The target is the ImmA/IrrE family metallo-endopeptidase from Corynebacterium sp. 13CS0277.

Target sequence: MGVRVAYNPQLPYKGLWVAERSMIVLRPHLHPVVERCTLAHELGHAACGHVSTPPAWLHARQEREADQYAARLLIPPDAYAAAEFDHGPHPGGIAKELGVTTHLVEVWRTLNRKDHP

Starting nanobody, numbered sequentially along the chain: QVQLVESGGGLAQAGGSLRLSCAASGRTSDKLTYAWFRQPPGKEREFVAAGIFRLNLTYYADSVKGRFTISRDNAKNTVYLQMNSLKPEDTAVYYCAAARRLTLRYEELYDYWGQGTQVTVSS

Predicted complex (target, then binder):
């Protein structure tokens, strides 16, 4: 029915989307911020309807889409603006303030860049 | 601000059932992650169940999987814990918790907490 979560200490990845079972598998004992971002990334696979074992030509696109979903889910625009005001352009400080990885801050920035006239 | 008020605790016999309620108030309560934690007598507080209802995602501790169900009534802004097949080891103070940020089992990431409700299961 809905998305389920399981933990598997033998998982070689931080997370995995198993489309056939509507299940997210996580590696246990991740840092809480890493787990949050990993869960959000796997939810991106679920939300986008990604297949579990995509061919190589599709894999990079699926990973990018899942990252974009995670960034949108975890980083509200007003929270980002406040963090950037306080910390300047330093992704480490912004990421710490927002409770996400620096990778997702970078994804969010790319997703929300404006062309300046 | 979000306020959480638990109810529905009490005494049950082993094999019995109880349903806990957690009434949530506040404008963004529909966007929160909800969880139940419990503190058995003389033990550390432990995770029971979490729900991210907008995302249709639930997660359960192994000790309660198949026996307990977390759910939400959107109209009443109330989260439930249905507890079936109760065991004496389920005896604890049960706490409703909510988080603004996505999380499942890390209690330190939950922002809002209820006062707790006692559940006692006799043999």
């Amino acid at each position: 029915m809905g998305v389920r979560v399981a933990y598997n200490p033998q998982l070689p990845y931080k997370g995995l989307w198993v489309a056939e079972r509507s299940m997210i598998v996580l590696r246990p004992h991740l840092h809480p911020v890493v787990e949050r971002c990993t869960l959000a990334h796997e939810l991106g696979h679920a939300a986008c309807g990604h297949v579990s074992t995509p061919p190589a030509w599709l894999h990079a696109r699926q990973e990018r889409e899942a990252d974009q979903y995670a960034a949108r889910l975890l980083i509200p625009p007003d929270a980002y603006a406040a963090a950037e005001f306080d910390h300047g352009p330093h992704p480490g400080g912004i990421a710490k303030e927002l409770g996400v990885t620096t990778h997702l801050v970078e994804v969010w920035r790319t997703l929300n860049r404006k062309d300046h006239p | 601000q979000v306020q959480l008020v638990e109810s529905g605790g009490g005494l049950a016999q082993a094999g019995g059932s109880l349903r806990l309620s957690c009434a949530a108030s506040g404008r963004t309560s529909d966007k929160l992650t909800y969880a139940w934690f419990r503190q058995p007598p003389g033990k550390e507080r432990e995770f029971v169940a979490a729900g991210i209802f907008r995302l249709n995602l639930t997660y359960y501790a192994d000790s309660v999987k198949g026996r307990f169900t977390i759910s939400r009534d959107n109209a009443k802004n109330t989260v439930y814990l249905q507890m079936n097949s109760l065991k004496p080891e389920d005896t604890a103070v049960y706490y409703c918790a909510a988080a603004r940020r996505l999380t499942l089992r890390y209690e330190e990431l939950y922002d809002y907490w209820g006062q707790g409700t006692q559940v006692t299961v006799s043999s």

None of these binders has been made or assayed, so all structures and binding effects are predictions.

## Variant 1: L104F

L104F, in the binder's CDR3, is predicted to weaken binding greatly. The leucine rests against target V5 and L39, hydrophobic residues from a strand and a helix. With phenylalanine, the binder cannot be placed reliably, which suggests the ring is too bulky for this spot.

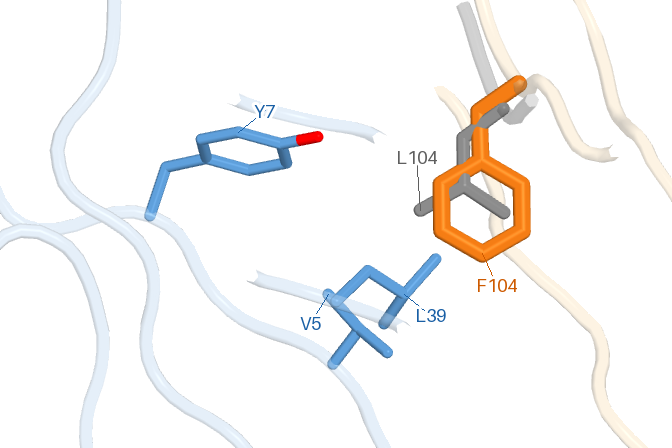
L104F is shown near target V5, Y7 and L39, with the old side chain gray, the new one orange and target residues blue. Here and below, any dashes link polar atoms that lie close in one sampled model; the discussion ignores those that don't recur across predictions.

## Variant 2: L104I

L104I also sharply weakens predicted binding relative to the starting design, and yields no dependable complex. Isoleucine matches leucine in size but branches closer to the backbone, so the fit against target V5 and L39 appears to depend on shape.

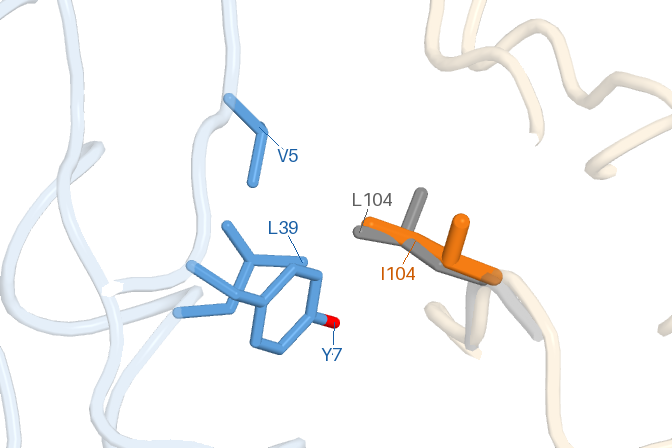
L104I is overlaid on the earlier pose, beside target V5, Y7 and L39.

## Variant 3: R101L

The CDR3 substitution R101L is predicted to weaken binding. Binder R101 lies against target R36, despite their shared positive charge, and hydrogen-bonds to the backbone of target E97. Leucine removes the like charge but cannot make that bond, and the binder's placement becomes uncertain. Arginine's contacts may outweigh the repulsion.

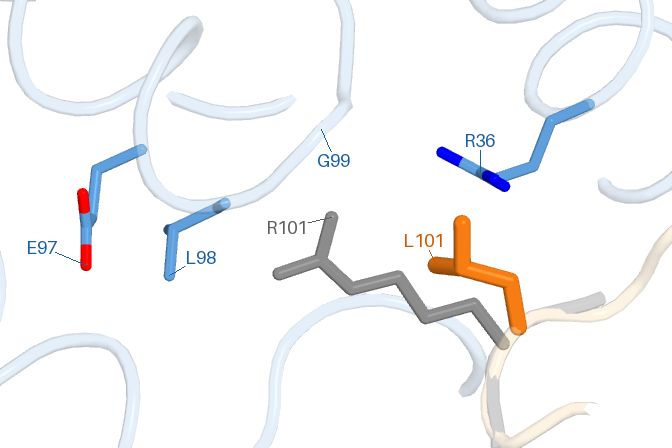
R101L is laid onto the earlier pose, near target R36 and E97.

## Variant 4: R105I/Y106I

Together, R105I/Y106I in CDR3 are expected to weaken binding substantially. Binder R105 contacts target Y7, while binder Y106 meets target P32 and E35 and hydrogen-bonds to the backbone of target L30. Isoleucines lack that reach and polarity, but the model is unreliable and neither substitution can be singled out.

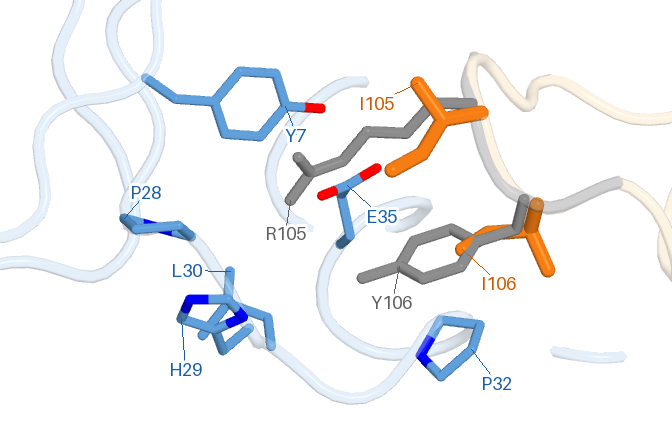
R105I/Y106I is superimposed on the earlier pose, with target Y7, L30, P32 and E35.

## Variant 5: R101E

Predicted binding is much weaker with R101E. Glutamate might seem a natural partner for target R36, yet no well-defined complex emerges. Opposite charge alone apparently cannot replace the packing of the longer arginine.

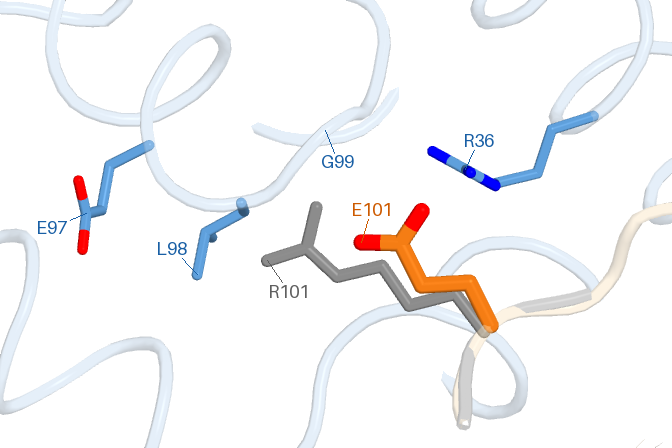
R101E is overlaid on the earlier pose, next to target R36 and E97.

## Variant 6: L102F/R105S

The CDR3 pair L102F/R105S is predicted to weaken binding severely. Binder L102 nestles among target L39, A40 and L74, and its backbone hydrogen-bonds to target R36. Phenylalanine may crowd that site, and serine may fall short of target Y7, but the new contacts cannot be established.

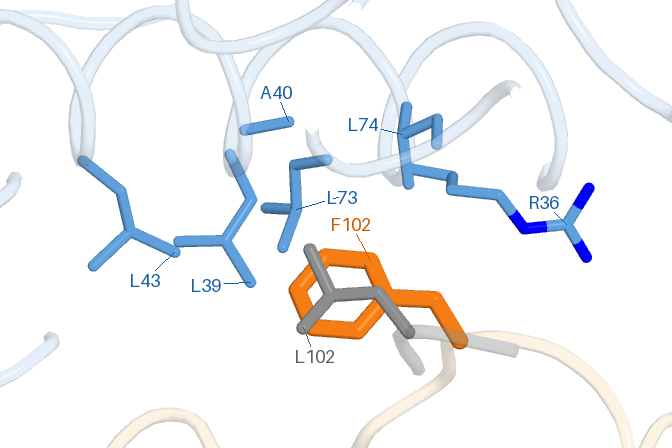
L102F is shown among target R36, L39, A40 and L74.

## Variant 7: L102F

On its own, L102F weakens predicted binding greatly. The binder loses its defined placement even with R105 intact, so the serine is not needed to explain the previous loss. The hollow formed by target L39, A40 and L74 probably cannot accommodate the ring.

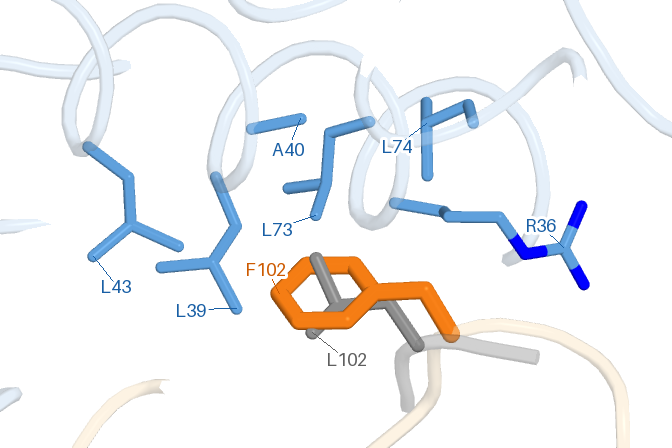
L102F appears with target L39, A40, L43 and L74.

## Variant 8: R105Y

R105Y is predicted to weaken binding. Tyrosine could in principle stack with target Y7, but the model settles on no trustworthy arrangement. Arginine's flexible, positively charged side chain may suit that aromatic ring better.

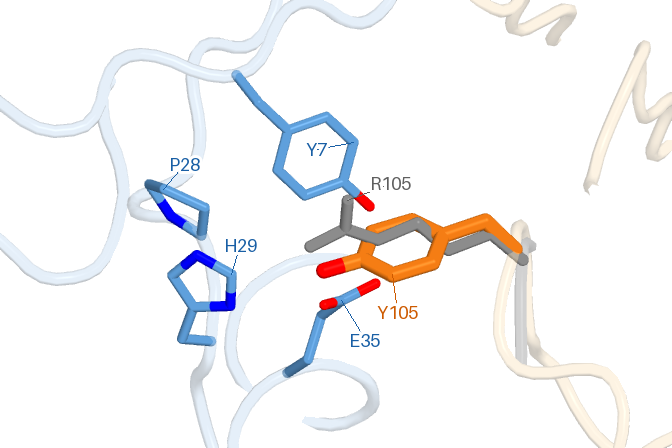
R105Y is drawn beside target Y7, P28, H29 and E35.

## Variant 9: R101Y

R101Y leaves predicted binding about the same, and the starting design remains the best design so far. Tyrosine keeps contact with target R36 without the like charge, but gives up the bond to target E97. Elsewhere, binder Y106 gains a hydrogen bond to target E35, while binder N56 and A57's precursor, L57, lose their contacts with target V3. These changes may cancel. Compared with leucine and glutamate, arginine and tyrosine may offer more surface for target R36 to lie against.

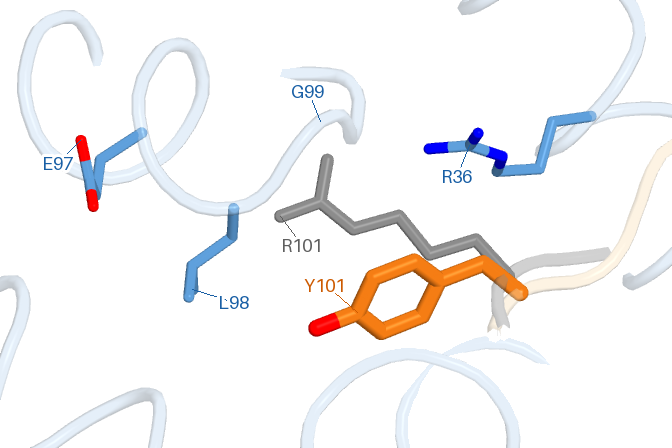
R101Y is shown with target R36, E97, L98 and G99.

## Variant 10: L57E

In CDR2, L57E is expected to weaken binding markedly. The leucine touches target V3, V5 and L43, and glutamate leaves the complex poorly defined. Burying a charge among these hydrophobic side chains is the likely cost.

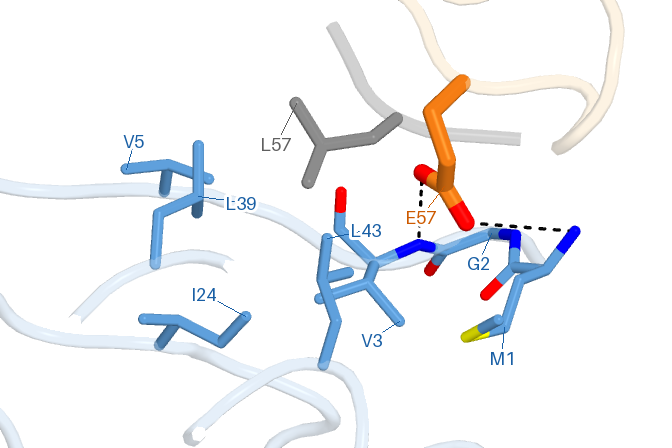
L57E is pictured near target V3, V5, L39 and L43.

## Variant 11: L57D

L57D likewise makes predicted binding far weaker, with no reliable placement. Shortening the acidic side chain does not help, consistent with the patch around target V3, V5 and L43 disfavoring a carboxylate.

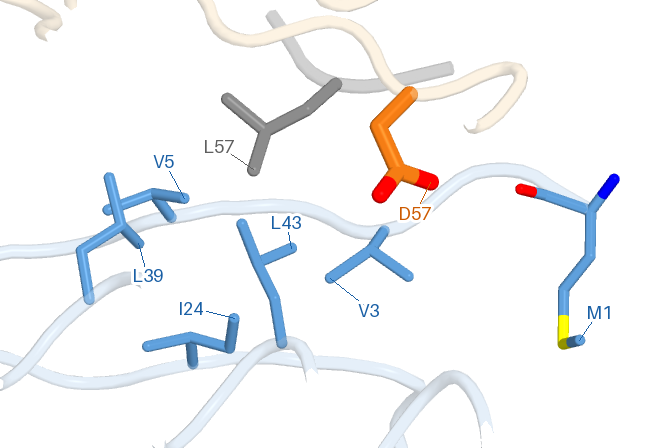
L57D appears alongside target V3, V5, L39 and L43.

## Variant 12: L104Y

A large weakening of binding is predicted for L104Y. Leucine's contacts with target V5 and L39 have no dependable replacement in the model. As with phenylalanine, the ring seems a poor fit, and the hydroxyl offers no rescue.

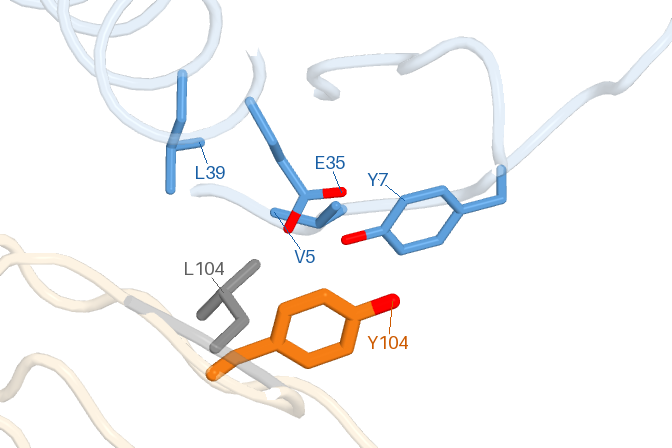
L104Y is laid onto the earlier pose, with target V5, Y7, E35 and L39.

## Variant 13: L55P/L109D

L55P/L109D, spanning CDR2 and CDR3, is predicted to strengthen binding greatly and becomes the best design so far. Both leucines only graze the target, L55 at target L43, Y69 and L73, and L109 at target P32 and R36. Now proline sits against target L43, and aspartate forms a salt bridge with target R36. Binder T58 gains a backbone hydrogen bond with target V3, and binder Y106 trades its bond to target L30 for one to target E35.

Proline may steady CDR2 along the target strand while aspartate offsets the nearby positive charges. Neither is tried alone, so the gain belongs to the pair.

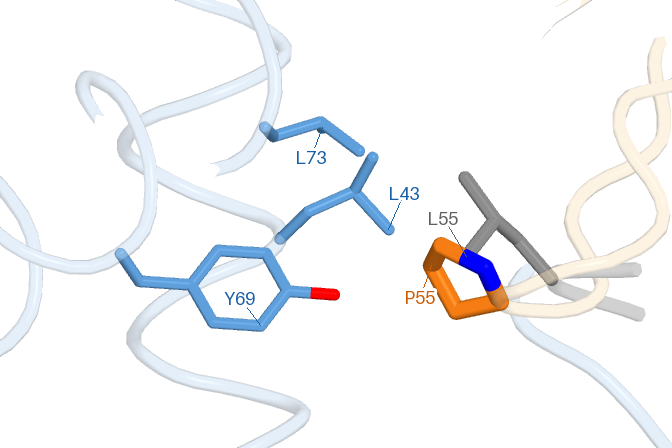
L55P is shown with target L43, Y69 and L73.

## Variant 14: L57A

Adding L57A strengthens predicted binding further, and the substitution is carried forward. Leucine reaches target V3, V5, L39 and L43 in the preceding design, whereas alanine touches only V3. Binder R101 also loses its bond to target E97. However, binder P55 now meets target Y69, and binder L102 reaches target L43. The smaller side chain may let both loops settle closer to the helices.

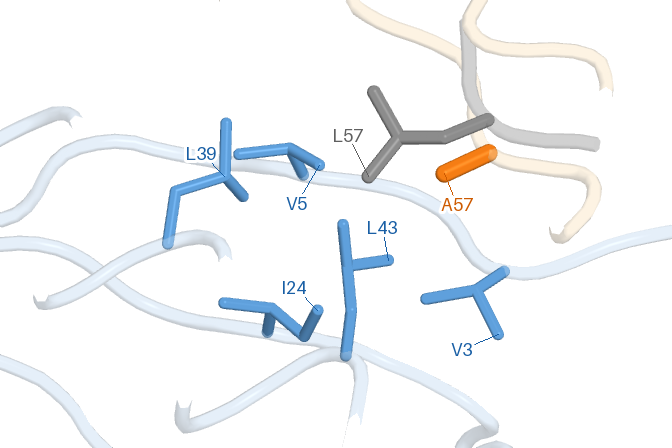
L57A is drawn with target V3, V5, L39 and L43.

## Variant 15: L104V

Against the new best design so far, L104V is predicted to weaken binding heavily. Leucine here contacts target L39, and valine leaves the binder's position unresolved. Valine is shorter and, like isoleucine, branches near the backbone, again suggesting a need for leucine's shape.

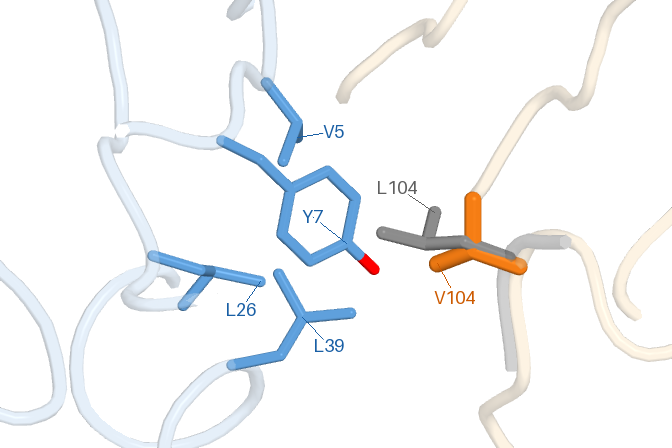
L104V is superimposed on the earlier pose, near target V5, Y7, L26 and L39.

## Variant 16: A57Y

With A57Y, binding is expected to be much weaker. Alanine's small contact with target V3 gives way to an uncertain complex. Tyrosine probably overfills a site that tolerates leucine and prefers alanine.

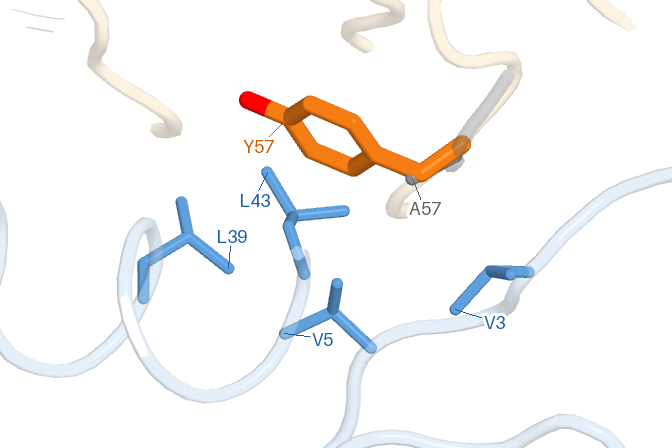
A57Y appears among target V3, V5, L39 and L43.

## Variant 17: Y106R

Y106R is predicted to strengthen binding and is kept. Tyrosine touches and hydrogen-bonds to target E35, whereas arginine lies against target P32. No salt bridge to E35 appears, and the one between binder D109 and target R36 is lost, so the contacts do not explain the gain.

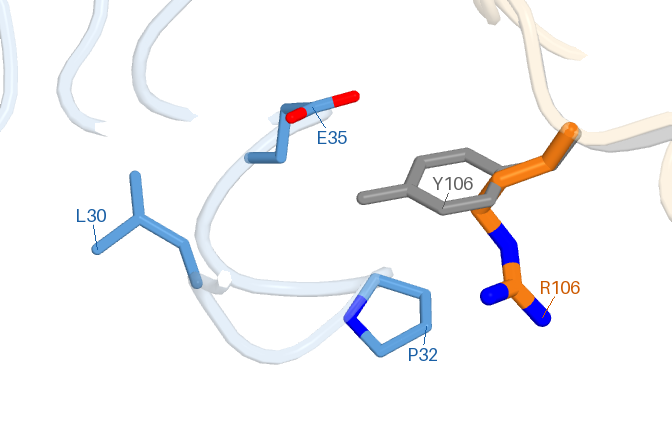
Y106R is shown beside target L30, P32 and E35.

## The final design

The best design overall is L55P/L57A/Y106R/L109D. Its interface is modelled with confidence, and it is predicted to bind far more strongly than the starting nanobody.

Final sequence: QVQLVESGGGLAQAGGSLRLSCAASGRTSDKLTYAWFRQPPGKEREFVAAGIFRPNATYYADSVKGRFTISRDNAKNTVYLQMNSLKPEDTAVYYCAAARRLTLRREEDYDYWGQGTQVTVSS

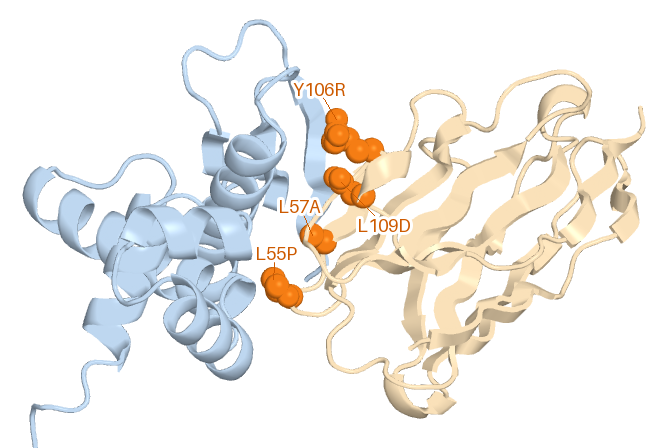
The final complex shows the target in pale blue and the binder in pale orange, with the substituted side chains as orange spheres.

## What this target wants

The predictions favor a CDR2 that pairs with the target's strand: binder N56 and T58 make backbone hydrogen bonds to target V3, T58 also bonds to target V5, and binder Y59 covers target V5 and Y7. Binder position 57 does best small and nonpolar, with acids and tyrosine strongly disfavored. Proline at 55, against target L43 and Y69, is favored together with aspartate at 109, although the aspartate's salt bridge does not persist.

In CDR3, the predictions favor leucine at both 102 and 104, on the hydrophobic surface around target L39. They argue against phenylalanine at 102, and against phenylalanine, tyrosine, isoleucine or valine at 104. Binder position 101 accepts arginine or tyrosine against target R36, but fares worse with leucine and much worse with glutamate. Arginine is the preferred residue among those tried at 105, beside target Y7, and at 106, beside target P32.